User: What surface does this nanobody cover on its target, a stress-response A/B barrel domain-containing protein from Dikarya?

Target: MSILHIVMFQFKPSISTTQIHNICTNMLSLSQKCLHPESQQPYVKSYGGGKDTSPEGLQGGLTHAFISEFQSEEDRTYYLQRDPAHLAFVASLDGVVEQVRVMDFESGKF

Starting nanobody: QVQLQESGGGLVQAGGSLRLSCTYSGQIFSTSKLGWFRQAPGKERETVATIFAYVDITQYADAVKGRFTISRDNAKDTVYLEMNSLKPEDTAVYYCASWDIFRPRSEIDNWGQGTQVTVSS

Model: It covers a largely helical stretch and the loop and strand that follow, where hydrophobic side chains lie among a few polar and acidic ones. Every structure and effect described here is a model's prediction, untested by experiment. Residues are numbered sequentially along each chain, not by an antibody scheme. Each mutant is compared with the baseline, the best design so far.

User: What does Phe102Glu do in the binder's CDR3?

Model: This mutant is predicted to bind far more weakly. The binder's Phe102 rests against the target's Leu93, Val97 and Val100, whereas with glutamate no reliable binding arrangement emerges. A charged group probably suits that hydrophobic patch poorly, and the baseline keeps phenylalanine.

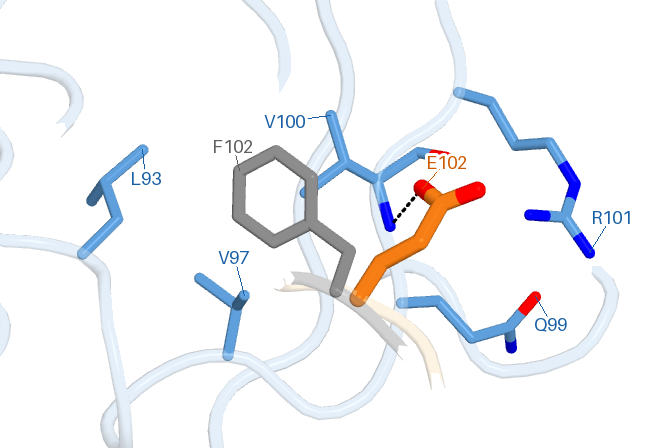
Phe102Glu, with the old side chain gray, the new one orange and target residues, including Leu93, Val97 and Val100, blue. Dashes in these pictures mark polar contacts in a single prediction; the text counts only contacts that most of the models share.

User: What about Ile101Phe/Phe102Tyr?

Model: The pair is predicted to bind much more weakly and is dropped. In the baseline, binder Ile101 lies against target Val90, Leu93 and Asp94, beside the patch under Phe102. The mutant cannot be placed with confidence. Extra bulk at 101 or a hydroxyl among hydrophobic groups at 102 could be responsible.

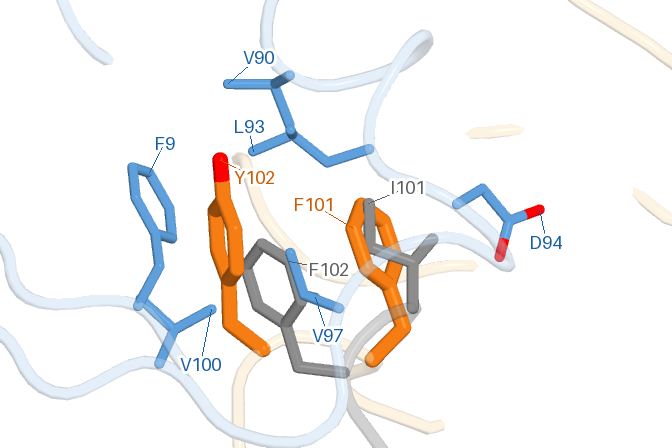
Ile101Phe/Phe102Tyr with target Phe9, Val90, Leu93, Asp94, Val97 and Val100.

User: And Ser30Pro, in CDR1?

Model: It is predicted to bind more tightly and becomes the baseline. The binder's serine hydrogen-bonds to the backbone of target Leu80; proline gives that up and sits against target Gln81. Its ring may supply a useful nonpolar surface or stiffen the loop enough to outweigh the lost bond.

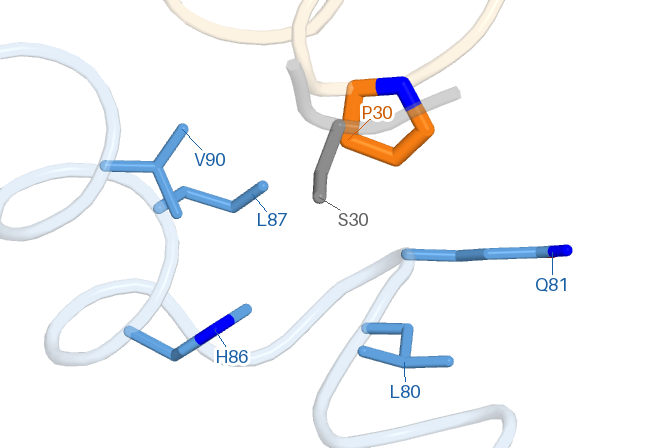
Ser30Pro near target Leu80, Gln81, His86, Leu87 and Val90.

User: How does Thr31Ile/Phe52Trp fare?

Model: Far weaker binding is predicted, so neither swap stays. Thr31 in CDR1 only grazes target Val90, while Phe52 in CDR2 lies over target Ala91 and Asp94. The mutant has no dependable placement. Tryptophan may be too large for that spot, but the two swaps cannot be separated here.

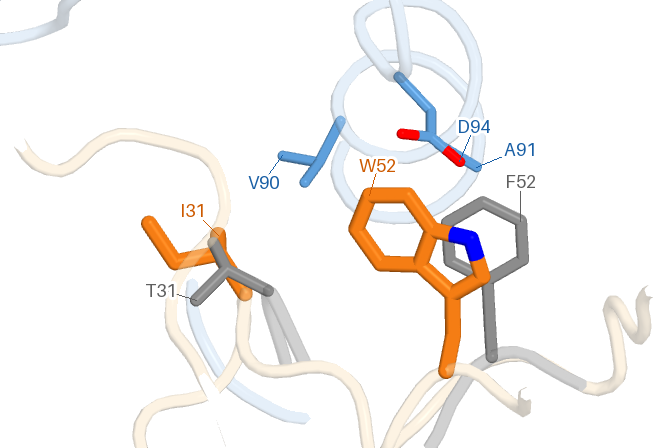
Thr31Ile/Phe52Trp beside target Val90, Ala91 and Asp94.

User: What happens with Glu107Gly in CDR3?

Model: Predicted binding is about the same, and the baseline keeps glutamate. Neither residue makes lasting contact with the target, which probably explains why removing the charge matters so little.

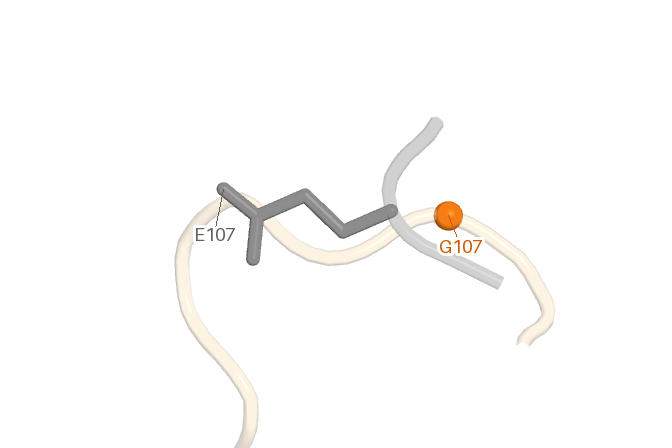
Glu107Gly, with no target residue near enough to be drawn.

User: And Lys33Asn in CDR1?

Model: This mutant is predicted to bind far more weakly. The binder's Lys33 forms a salt bridge with target Asp94, and with asparagine the complex no longer takes a clear shape. The shorter, neutral side chain cannot supply that charge pairing, the likely cause of the loss. Lysine stays.

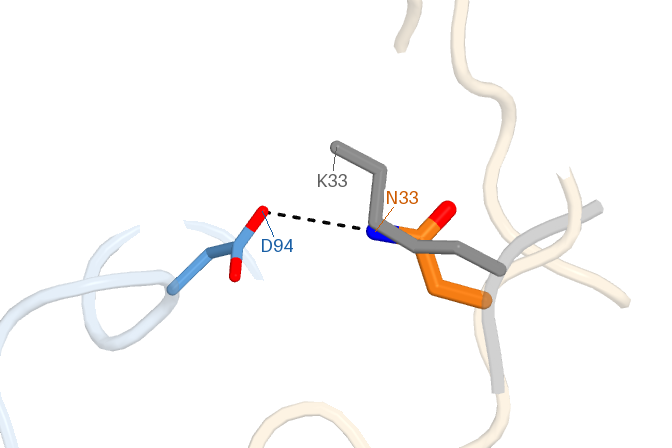
Lys33Asn with target Asp94.

User: What comes of Val55Leu/Ile101Asn?

Model: Binding is predicted to be much weaker, leaving the baseline as it is. Val55 in CDR2 meets target Leu87, and the binder's Ile101 now meets target Val90 and Asp94. No trustworthy contacts can be assigned to their replacements. A polar amide at 101 may forfeit hydrophobic contact, though leucine's different shape could also contribute.

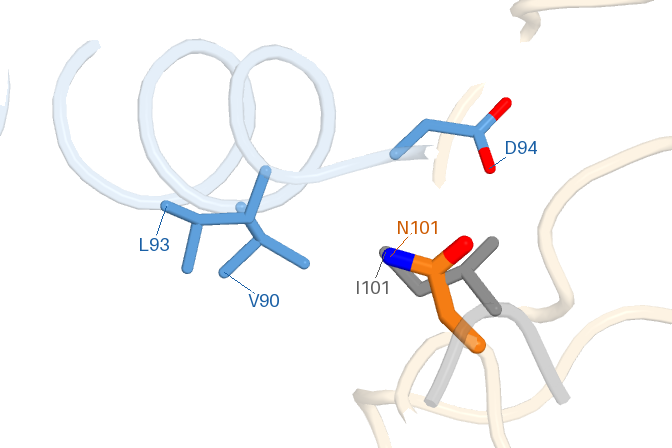
The Ile101Asn swap with target Val90, Leu93 and Asp94.

User: What about Ile101Thr alone?

Model: It is predicted to bind far more weakly and is discarded. Where isoleucine nestles against target Val90 and Asp94, threonine yields no convincing complex. Threonine keeps the branching near the backbone but is smaller and polar, suggesting that this position depends on isoleucine's hydrophobic size and shape.

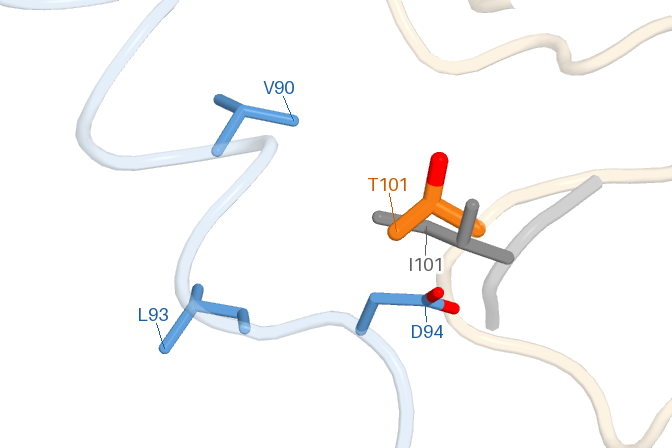
Ile101Thr beside target Val90, Leu93 and Asp94.

User: How does Tyr54Arg/Val55Ile do in CDR2?

Model: This pair is predicted to bind more tightly, and both swaps enter the baseline. Arginine leans on target Leu87 as tyrosine does. Isoleucine keeps valine's contact with Leu87 and also reaches target Ala88. Its extra carbon may cover the helix better, although this mutant alone cannot assign the credit.

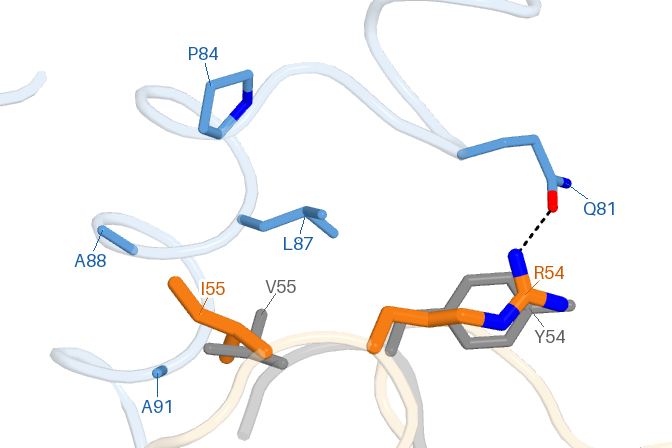
Tyr54Arg/Val55Ile with target Gln81, Pro84, Leu87, Ala88 and Ala91.

User: And Pro30Ser/Arg54Tyr?

Model: The mutant is predicted to bind more weakly, so the baseline holds. Binder position 30 trades its contact with target Gln81 for the hydrogen bond to the Leu80 backbone, while position 54 stays against target Leu87. The binder's Thr31 also settles onto target Val90, evidently without making up the difference.

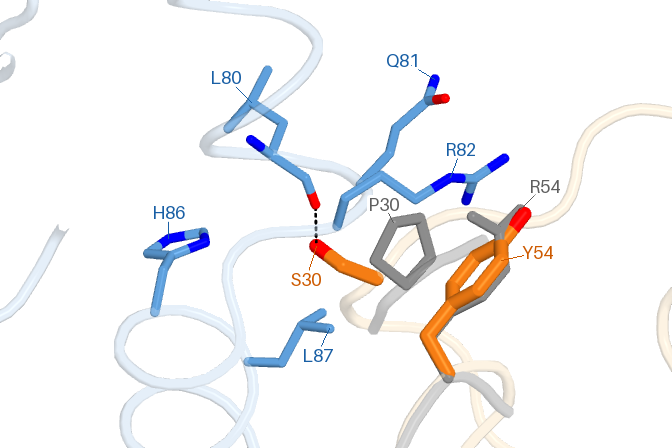
Pro30Ser/Arg54Tyr near target Leu80, Gln81, Arg82, His86 and Leu87.

User: What does Arg54Tyr do by itself?

Model: It is predicted to bind about as tightly as the baseline, which keeps arginine. Both side chains touch target Leu87, and tyrosine adds target Gln81 with no clear benefit. Since they perform alike, the preceding loss probably comes from removing Pro30, and the gain before that from Val55Ile.

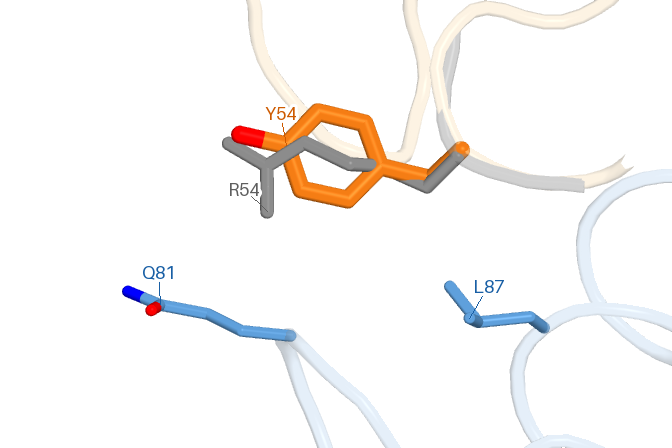
Arg54Tyr with target Gln81 and Leu87.

User: What about Thr31Trp/Arg54Tyr?

Model: Tighter binding is predicted, and this mutant becomes the baseline. Tyr54 again meets target Gln81 and Leu87, but that swap is neutral alone, which points to Trp31. Yet tryptophan, like threonine, only brushes target Val90, so its own contacts do not explain the gain. The binder's Ile101 regains contact with target Leu93, hinting at an indirect effect on how the loops sit.

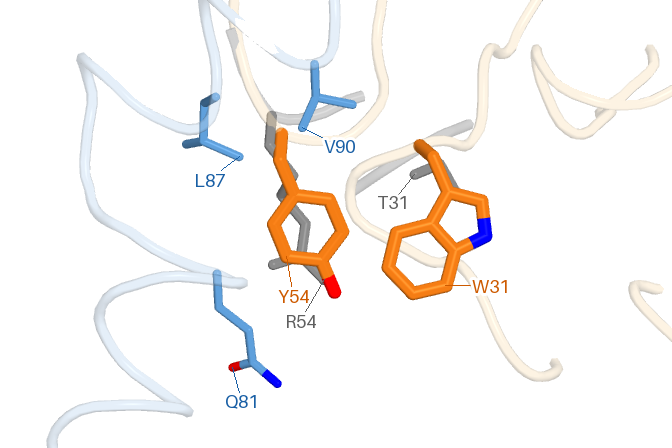
Thr31Trp/Arg54Tyr beside target Gln81, Leu87 and Val90.

User: How does Ser32Thr/Phe102Glu turn out?

Model: It is predicted to bind much more weakly and is not kept. Ser32 in CDR1 has no persistent target contact, while Phe102 still covers target Leu93, Val97 and Val100. The mutant finds no reliable fit. Phe102Glu alone has the same effect on the starting design, so it is probably enough to explain this loss.

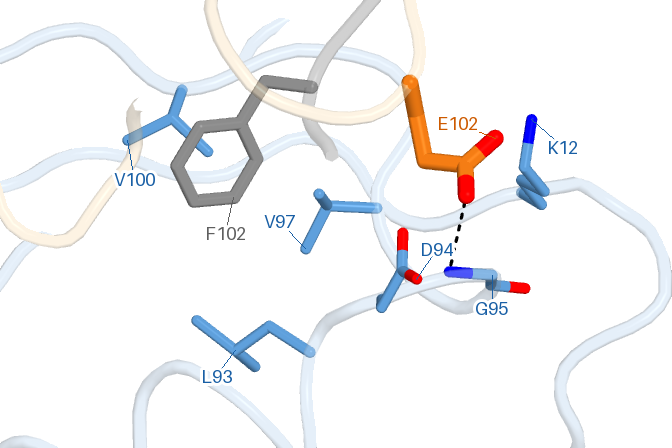
The Phe102Glu swap among target residues including Leu93, Asp94, Val97 and Val100.

User: And Ile57Val in CDR2?

Model: Predicted binding is essentially unchanged, and isoleucine stays. Either side chain merely skims target Ala91, so trimming a carbon probably removes little from the interface.

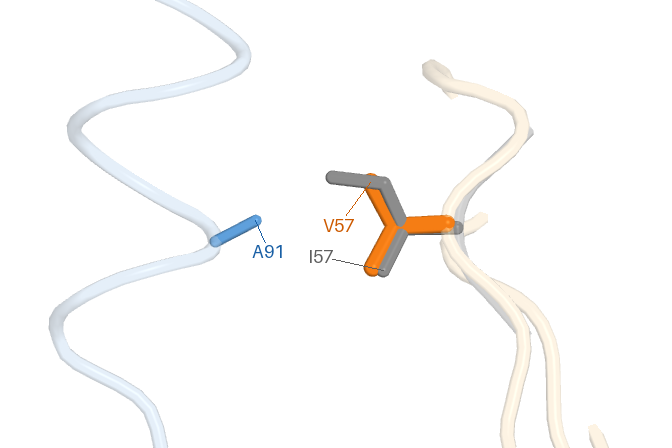
Ile57Val with target Ala91.

User: What is the effect of Pro30Met/Phe52Tyr?

Model: Together they give a mutant predicted to bind far more weakly, and neither is carried forward. In this baseline, binder Pro30 lightly touches target Leu80, Gln81, Leu87 and Val90, and Phe52 presses on target Ala91 and Asp94. The mutant's position on the target is uncertain. Methionine may loosen CDR1, or tyrosine's hydroxyl may fit poorly, but neither swap is isolated.

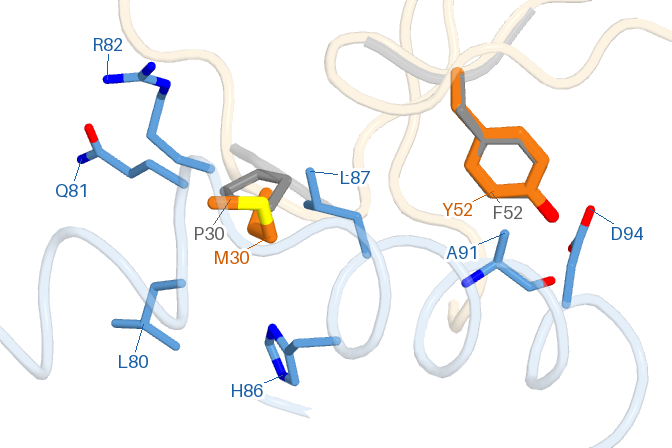
Pro30Met/Phe52Tyr laid onto the baseline's pose, with target residues including Leu80, Gln81, Leu87, Ala91 and Asp94.

User: What about Ile55Thr/Phe102Ile?

Model: Much weaker binding is predicted, so the baseline stands. Threonine at binder position 55 keeps target Leu87 but loses Ala88. Isoleucine at 102 keeps target Val97 but loses Leu93 and Val100. Both swaps shrink the hydrophobic contact, a plausible cause, though their shares of the loss are unknown.

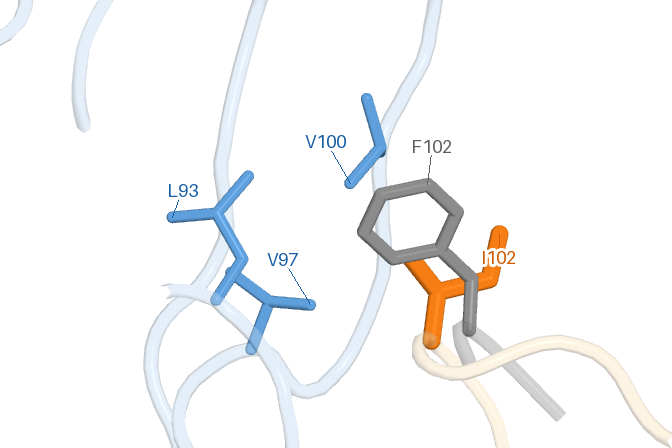
The Phe102Ile swap with target Leu93, Val97 and Val100.

User: Which design is best overall?

Model: The baseline carrying Ser30Pro/Thr31Trp/Val55Ile, with position 54 back at its original tyrosine. It is predicted to bind far more tightly than the starting nanobody, with moderate confidence in the modelled interface.

Its sequence: QVQLQESGGGLVQAGGSLRLSCTYSGQIFPWSKLGWFRQAPGKERETVATIFAYIDITQYADAVKGRFTISRDNAKDTVYLEMNSLKPEDTAVYYCASWDIFRPRSEIDNWGQGTQVTVSS

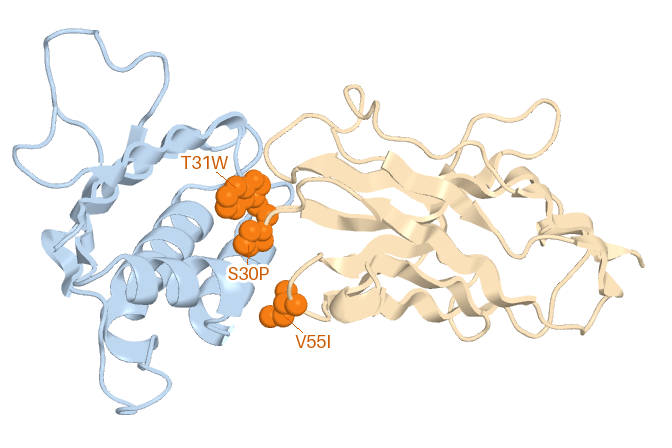
The whole final complex, with the target pale blue, the binder pale orange and side chains that differ from the start as orange spheres.

User: What does this target want from a binder?

Model: The predictions favor closely fitted hydrophobic side chains alongside a charge pair. In CDR3, that means phenylalanine at 102 over target Leu93, Val97 and Val100, and isoleucine at 101 against target Val90, Leu93 and Asp94. In CDR1, it means a long, positive side chain, Lys33, paired with target Asp94.

In CDR2, the favored design keeps Phe52 on target Ala91 and Asp94 and uses Ile55 to span target Leu87 and Ala88. Binder position 54 accepts tyrosine or arginine against Leu87. Proline at 30 and tryptophan at 31 are also favored, perhaps through loop shape, while the swaps at 57 and 107 make little difference.

The predictions argue most directly against a negative charge at 102, a small polar residue at 101 and losing the lysine at 33. They also suggest avoiding tryptophan or tyrosine at 52, threonine at 55, phenylalanine or asparagine at 101, and tyrosine or isoleucine at 102, though that evidence comes only from paired swaps.